User: Which surface does this antibody Fv cover on its target, a DUF4258 domain-containing protein from Gammaproteobacteria?

Target: MLFSSHAKLRMQQRNISIRQVSNILTSRHSQFTESPHLTPSGDWKCNLQGIAAGDCIEVVLVLKRYEYDPSIFVVTVMIK

Starting Fv: VH: QVQLQQPGAELVKPGASVKLSCKASGYTFDVVTFHWVKQRPGHGLEWIGEIVLYNGAANYNEKIQKKATLTADKSSSTAFMQLSSLTSEDSAVYYCARIFNPLMEDVWGAGTTVTVSS VL: DILLTQSPAILSVSPGERVSFSCRASQSVGNKLHWYQQRTNGSPRLLIKYATTLDSGIPSRFSGSGSGTDFTLSINSVESEDIANYYCQQIYGDPVTFGSGTKLEIK

The predicted pose of the binder on its target:
Amino acid sequence: MLFSSHAKLRMQQRNISIRQVSNILTSRHSQFTESPHLTPSGDWKCNLQGIAAGDCIEVVLVLKRYEYDPSIFVVTVMIK
Amino acid sequence: QVQLQQPGAELVKPGASVKLSCKASGYTFDVVTFHWVKQRPGHGLEWIGEIVLYNGAANYNEKIQKKATLTADKSSSTAFMQLSSLTSEDSAVYYCARIFNPLMEDVWGAGTTVTVSS
Amino acid sequence: DILLTQSPAILSVSPGERVSFSCRASQSVGNKLHWYQQRTNGSPRLLIKYATTLDSGIPSRFSGSGSGTDFTLSINSVESEDIANYYCQQIYGDPVTFGSGTKLEIK
């Protein structure tokens, strides 16, 4: 899992941990606020929102190489 | 295709411990949660808990007596469940599953049959 | 715990008949209910997710309906390969819970 410079900055400013992001991305309680869709570059994009350690967090992400060797790129993180 | 590899059977004595493995093959993606489910004849299916492979975070069914300790090895894509202080009530099939992940399709292992016998 | 009550415990039908499985929750679970098939000596197989959505690769003779507390799984024309136990599962609450199951027998 990789993070953009923007996501790293937002996480520092808001005291959001990598553990909280991991929990949002793996939880059955998380909800899509933007459904998965294929971008022109061939990557899948979506937004997931959930509660982790008392914070309501929305994660904007791209799934690279989803079909064979998926990896997550976190574009930004927002507190709701 | 992703498969979850579980040993077929484990025979153990009362009071002992056993460590069950669940190896994901076919990819290296680690931002997933593995779940463990117990099935006894006549008692249906019981959710034991979950573990996030990426960071080893575990969550357990607090409505049942704790018998399980969940661990994970990210480098081998393997989840583990250790069952302790075994009794005959722990004789069951134990499934691991990669389920309820918002970003991944569901996959079930074939299960490990644990038999606790003197 | 959210209790899931499945009825009846055993359904015995002839090939080609329509069959329905009932699952009732002790409290509302919205649409967060799944249906599983389990053949003898097999692992659980997801059939229906979120009450109504057919999982990929599942035959169209299977369907799901309901929301809240009352849910139904249906097979519109039963085949011999459908001999199995059928379980409902809720993922709304903590812990995740399963129904007691309904066994399908074919005459």

Advisor: It covers a helix around Leu25, the following loop bearing Arg28, and a hydrophobic patch including Phe32, Leu63 and Ile72. Numbering is sequential along each chain; binder residues are marked HC (heavy) or LC (light), and the rest are the target's. All structures and outcomes here are computed, with none confirmed by experiment.

User: Starting from this baseline, what about tyrosine in place of HC Phe29 and glutamate in place of HC Asn101?

Advisor: HC Phe29 rests on Pro70, Ser71 and Ile72; HC Asn101 grazes Thr26. The candidate ranks far lower. No reliable pose emerges; added polarity may suit this greasy surface poorly.

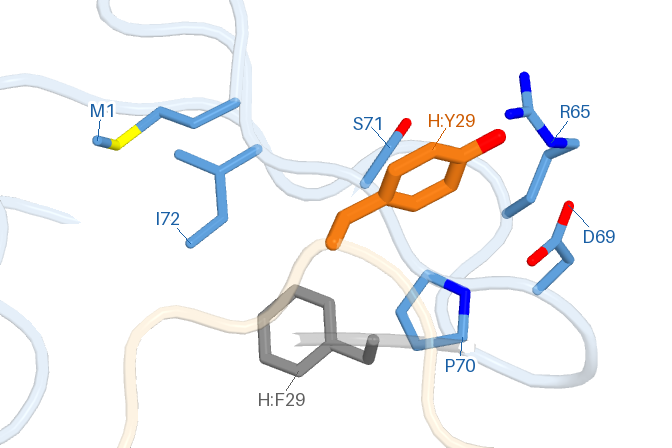
Tyrosine in place of HC Phe29 near Pro70 and Ile72, with old side chains gray, new ones orange and target residues blue. These views use one predicted model apiece and draw its polar contacts as dashes; the text counts only contacts that most of the models share.

User: Lysine in place of HC Phe100, and isoleucine in place of HC Leu103?

Advisor: HC Phe100 lies against Arg28, while HC Leu103 meets Phe32, Leu48, Leu61 and Leu63. The pair is predicted to impair binding severely. The pose is uncertain, but lysine could repel Arg28.

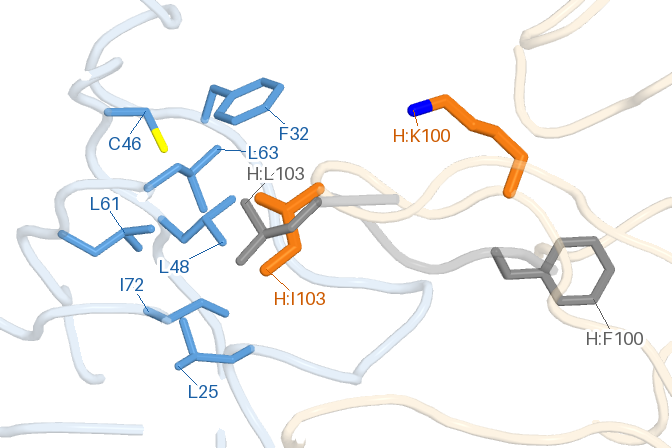
The HC Phe100 and HC Leu103 edits near Phe32 and Leu63.

User: Tyrosine in place of HC Phe29, aspartate in place of HC Tyr54, leucine in place of HC Pro102, and arginine in place of LC Gly93?

Advisor: Besides HC Phe29's contacts, HC Tyr54 covers Met1, Ile18 and Ser22, HC Pro102 touches Leu25 and Phe32, and LC Gly93's backbone bonds to Arg28. This candidate is expected to be a much weaker binder. The aspartate only brushes Ser22, and several LC contacts with Arg28 vanish, perhaps through charge repulsion.

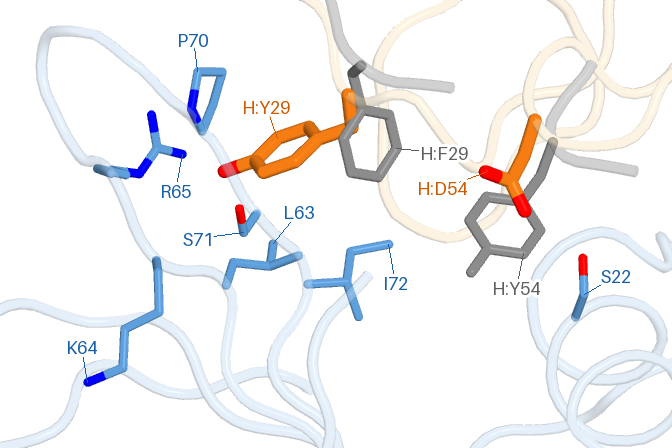
The HC Phe29 and HC Tyr54 edits near Pro70 and Ser22.

User: Threonine in place of HC Asn55, histidine in place of HC Leu103, lysine in place of LC Tyr92, and glutamine in place of LC Val96?

Advisor: In order, they skim Arg19, fill the hydrophobic patch, brush His29 and contact Arg28. The result is far inferior by the score. It has no dependable pose, though polar histidine plausibly fits the patch badly.

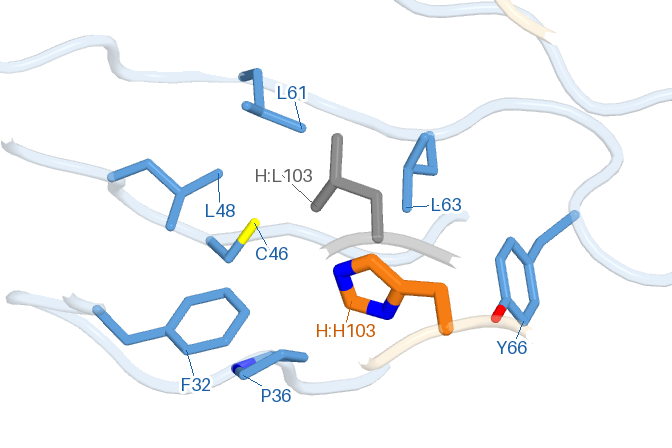
Histidine in place of HC Leu103 among Phe32, Leu48 and Leu63.

User: Leucine in place of both HC Phe29 and HC Asn101, isoleucine in place of HC Met104, and threonine in place of LC Ile91?

Advisor: HC Phe29 leans on Pro70, HC Asn101 and HC Met104 hardly reach the target, and LC Ile91's backbone bonds to Arg28. The set is predicted to improve binding and becomes the baseline. The pose shifts: HC Leu101 reaches Leu25 and Leu63, HC Ile104 meets Phe32 and Pro36, and HC Phe100 moves onto Leu63 and Ile72. Better hydrophobic burial probably helps, though no edit is isolated.

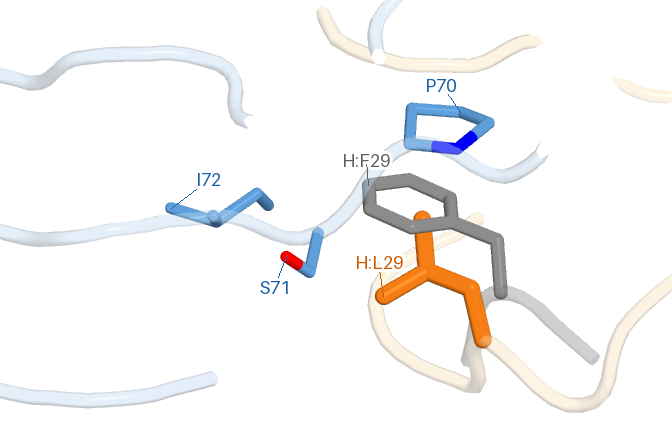
Leucine in place of HC Phe29 beside Pro70, Ser71 and Ile72.

User: Tyrosine in place of HC Pro102?

Advisor: The proline now sits against Phe32 and Leu48. This candidate ranks lower. Tyrosine lies against Arg28 instead, suggesting it cannot fit the proline's niche.

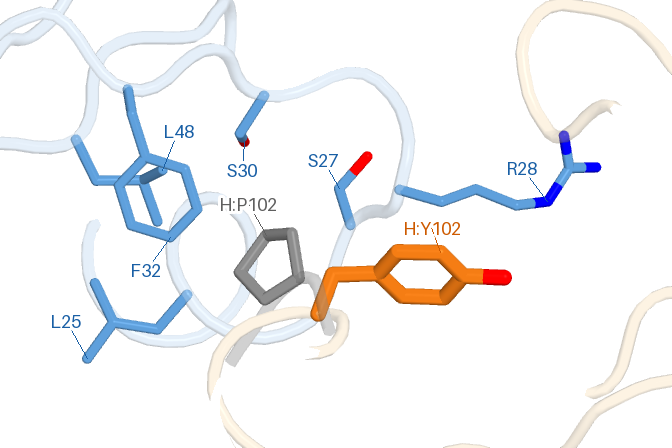
Tyrosine in place of HC Pro102 near Arg28, Phe32 and Leu48.

User: Asparagine in place of HC Val52, aspartate in place of HC Asn55, and glycine in place of both HC Leu101 and LC Thr91?

Advisor: These touch Thr26, Arg19 (faintly), Leu25 with Leu63, and Arg28, respectively. The candidate is predicted to bind far more weakly. In a shifted pose, a new hydrogen bond to Thr26 and salt bridge to Arg19 apparently cannot offset the hydrophobic packing lost by HC Gly101 and its neighbors.

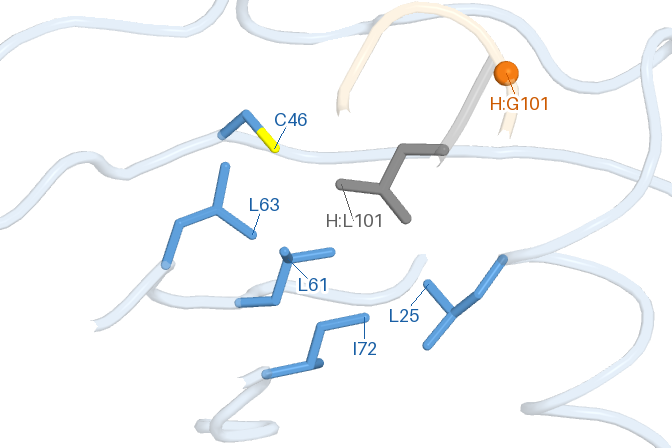
Glycine in place of HC Leu101 near Leu25 and Leu63.

User: Glutamine in place of HC Tyr54?

Advisor: The ring by now touches only Ser22. The edit is superior by the score and joins the baseline. Glutamine hydrogen-bonds to Ser22, likely a better match for that small polar residue.

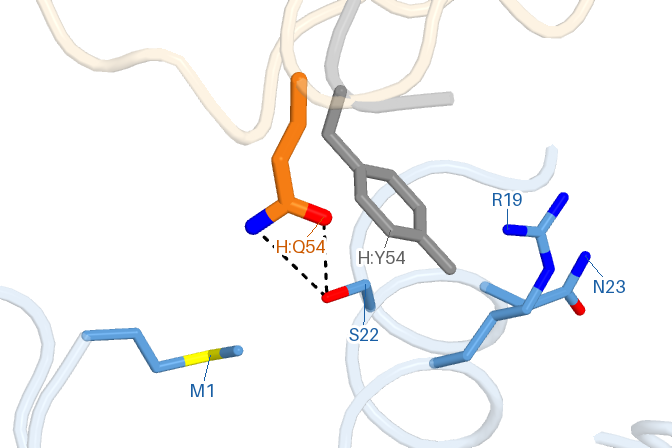
Glutamine in place of HC Tyr54 beside Ser22.

User: Alanine in place of HC Tyr27, and isoleucine in place of LC Val96?

Advisor: HC Tyr27 bonds to Tyr66 and touches Pro70; LC Val96 flanks Arg28. The ranking is essentially unchanged, so the baseline stays. Alanine loses contact, isoleucine keeps it, and HC Glu105 reaches Tyr66, possibly compensating.

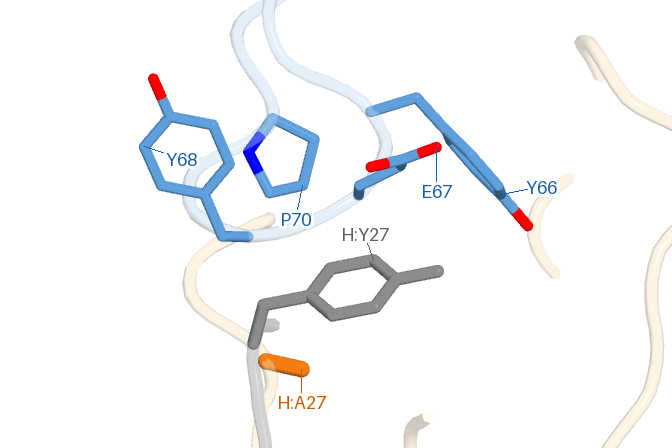
Alanine in place of HC Tyr27 near Tyr66 and Pro70.

User: Glutamine in place of LC Asp94, and tyrosine in place of LC Val96?

Advisor: Both meet Arg28, the aspartate through a salt bridge. Together the edits are predicted to impair binding greatly. No trustworthy pose results; lost charge or added bulk could be responsible.

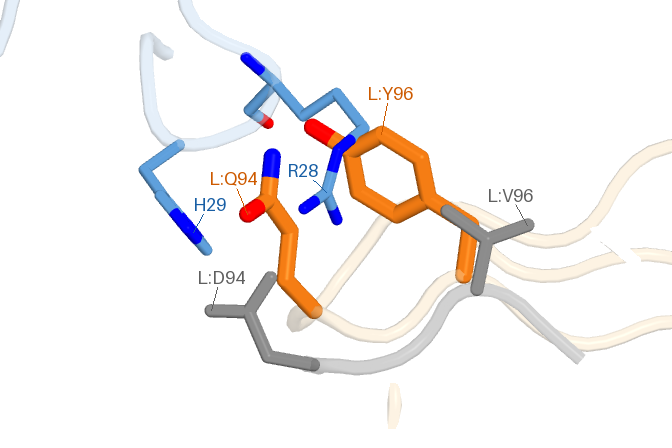
The LC Asp94 and LC Val96 edits beside Arg28 and His29.

User: Glutamine in place of both HC Leu29 and HC Glu50, phenylalanine in place of HC Gln54, and aspartate in place of LC Gly93?

Advisor: HC Leu29 touches Pro70, HC Gln54 bonds to Ser22, and the other two hold Arg28. This candidate ranks much lower. The pose is unresolved, but neutralizing HC Glu50 removes a salt bridge, one possible cause.

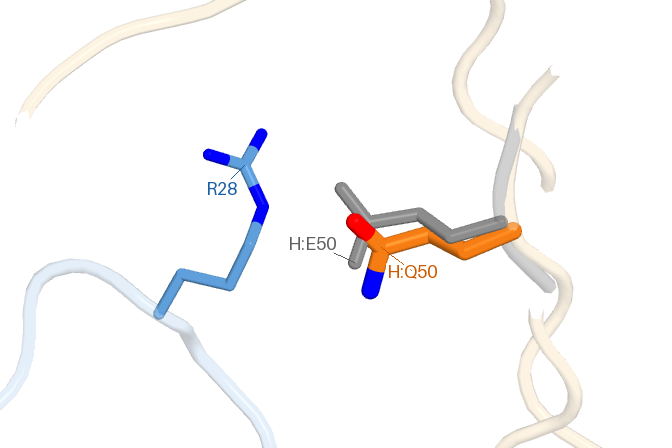
Glutamine in place of HC Glu50 beside Arg28.

User: Aspartate in place of HC Phe100, and leucine in place of HC Ile104?

Advisor: HC Phe100 covers Leu63, Tyr66 and Ile72; HC Ile104 covers Phe32 and Pro36. A far weaker binder is expected. No convincing pose appears; burying a charge in that patch is probably costly.

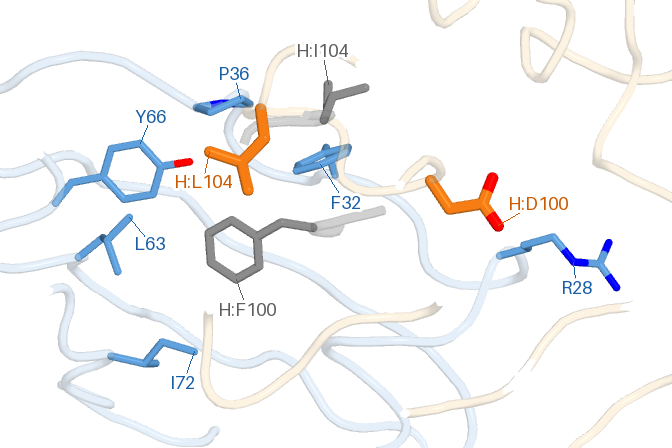
The HC Phe100 and HC Ile104 edits near Phe32, Leu63 and Ile72.

User: Isoleucine in place of HC Val31, serine in place of HC Leu101, asparagine in place of LC Lys32, and phenylalanine in place of LC Tyr50?

Advisor: Both HC residues touch Leu25, LC Lys32 bonds to the backbone from Arg28 to Ser30, and LC Tyr50 meets Phe32. By the score, the candidate is markedly inferior. Its placement is uncertain; the shorter serine and asparagine may forfeit packing and hydrogen bonds.

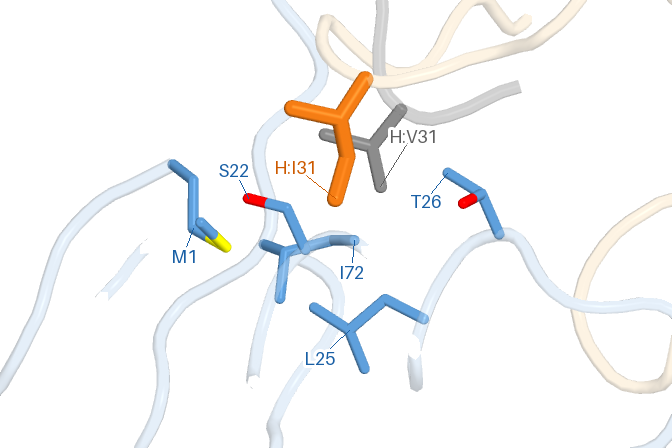
Isoleucine in place of HC Val31 near Leu25 and Ile72.

User: Glutamate in place of both HC Ala57 and HC Asp106?

Advisor: Neither has a lasting target contact. The candidate is predicted to bind more tightly and becomes the baseline. HC Glu57 forms a salt bridge with Arg19, while HC Arg98 and HC Leu29's backbone engage Asp69. Charge pairing likely helps, though HC Glu106, still out of contact, could contribute indirectly.

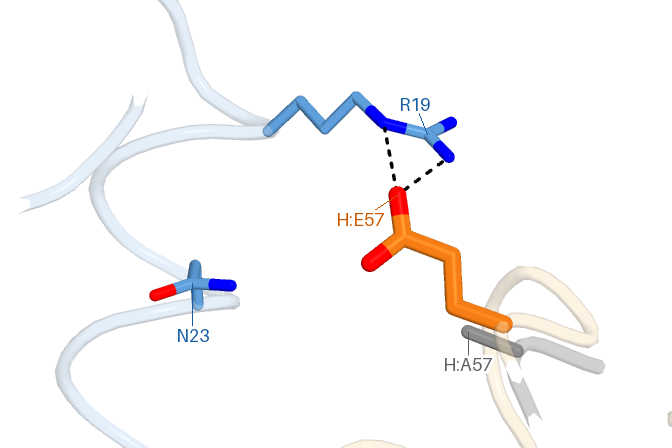
Glutamate in place of HC Ala57 near Arg19 and Asn23.

User: Isoleucine in place of HC Val31, alone?

Advisor: The valine nestles against Leu25 and Ile72. This edit ranks far lower. Isoleucine also reaches Thr26, but the backbones of HC Thr28 and HC Leu29 release Asp69, suggesting that one extra carbon displaces the loop.

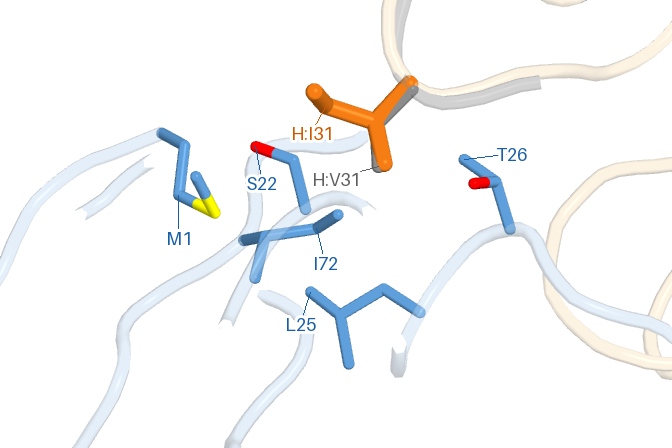
Isoleucine in place of HC Val31 near Leu25, Thr26 and Ile72.

User: Aspartate in place of both HC Gly26 and HC Gln54, and isoleucine in place of both HC Leu29 and HC Val31?

Advisor: HC Gly26 makes no steady contact; the others hold Ser22, Asp69 and Leu25, respectively. Binding is predicted to be much weaker. The bonds to Ser22 and Asp69 disappear, consistent with aspartate being too short and isoleucine crowding the loop.

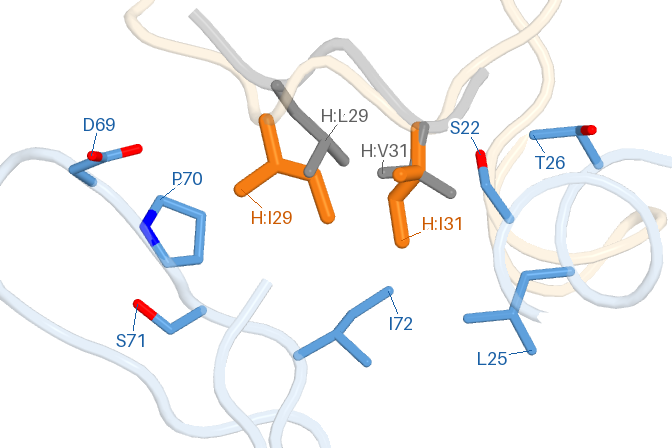
The HC Leu29 and HC Val31 edits near Leu25, Asp69 and Pro70.

User: Arginine in place of LC Tyr50, and isoleucine in place of LC Asp94?

Advisor: LC Tyr50 lies on Phe32; LC Asp94 binds Arg28 and His29. The pair ranks far below the baseline. No pose is reliable, but removing an acidic partner of Arg28 is again a suspect.

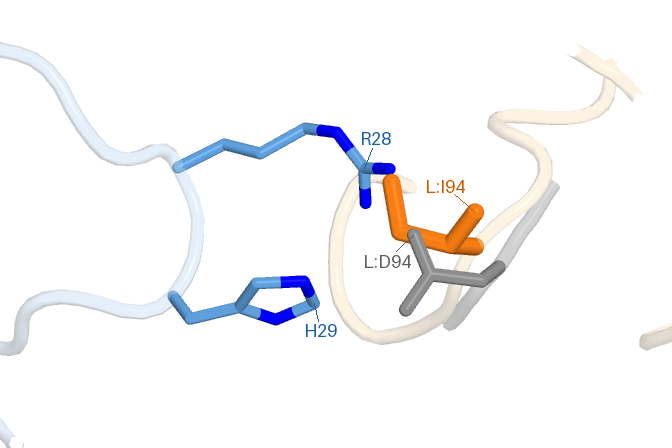
Isoleucine in place of LC Asp94 beside Arg28 and His29.

User: Asparagine in place of HC Leu29, glutamine in place of HC Val32, lysine in place of HC Pro102, and leucine in place of HC Ile104?

Advisor: In order, they contact Asp69 and Pro70, Thr26 (barely), Leu61, and Phe32 with Pro36. This is expected to be a considerably weaker binder. Lysine bonds to the Arg28 and Ser30 backbone, but lost packing on Pro70 and Leu61 and the broken Asp69 salt bridge may outweigh that.

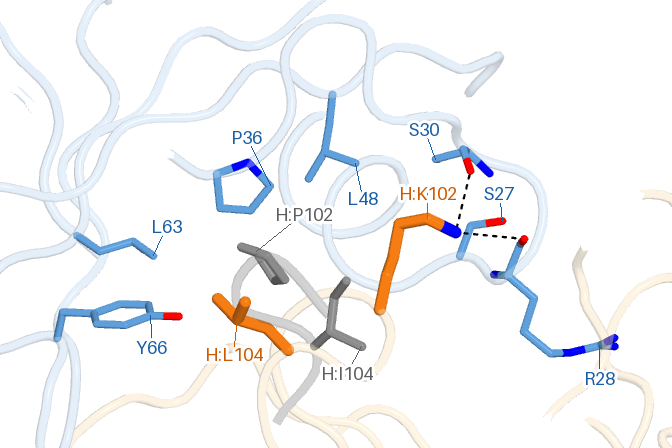
The HC Pro102 and HC Ile104 edits near Arg28, Ser30 and Pro36.

User: Which design is best overall?

Advisor: The one carrying HC Leu29, HC Gln54, HC Glu57, HC Leu101, HC Ile104, HC Glu106 and LC Thr91. It ranks far above the start, with a confidently modelled interface.

Final Fv: VH: QVQLQQPGAELVKPGASVKLSCKASGYTLDVVTFHWVKQRPGHGLEWIGEIVLQNGEANYNEKIQKKATLTADKSSSTAFMQLSSLTSEDSAVYYCARIFLPLIEEVWGAGTTVTVSS VL: DILLTQSPAILSVSPGERVSFSCRASQSVGNKLHWYQQRTNGSPRLLIKYATTLDSGIPSRFSGSGSGTDFTLSINSVESEDIANYYCQQTYGDPVTFGSGTKLEIK

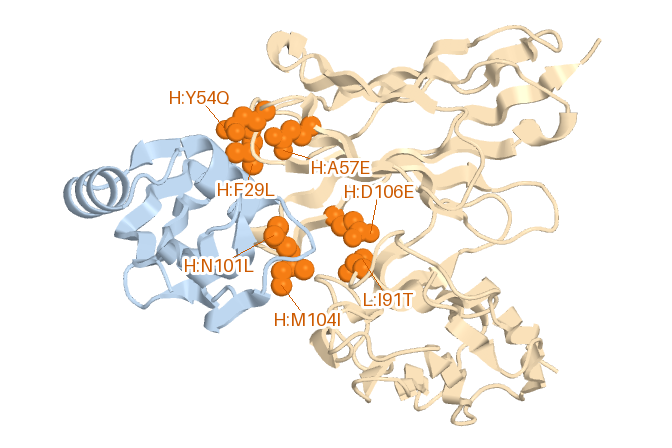
The final complex, with the target pale blue, the binder pale orange and changed side chains as orange spheres.

User: What does this target want from a binder?

Advisor: The predictions favor nonpolar side chains at HC positions 100 to 104, covering Leu25, Phe32, Leu48, Leu61 and Leu63, with compact HC Val31 against Leu25 and Ile72. Around that core they favor complementary partners: HC Glu50 and LC Asp94 for Arg28, HC Glu57 for Arg19, HC Arg98 and the HC Leu29 backbone for Asp69, and HC Gln54 for Ser22.

They disfavor isoleucine at HC position 31 and tyrosine at HC position 102. Less certainly, since those edits come in groups, they disfavor charged or tiny residues in the hydrophobic core and removing the acids around Arg28.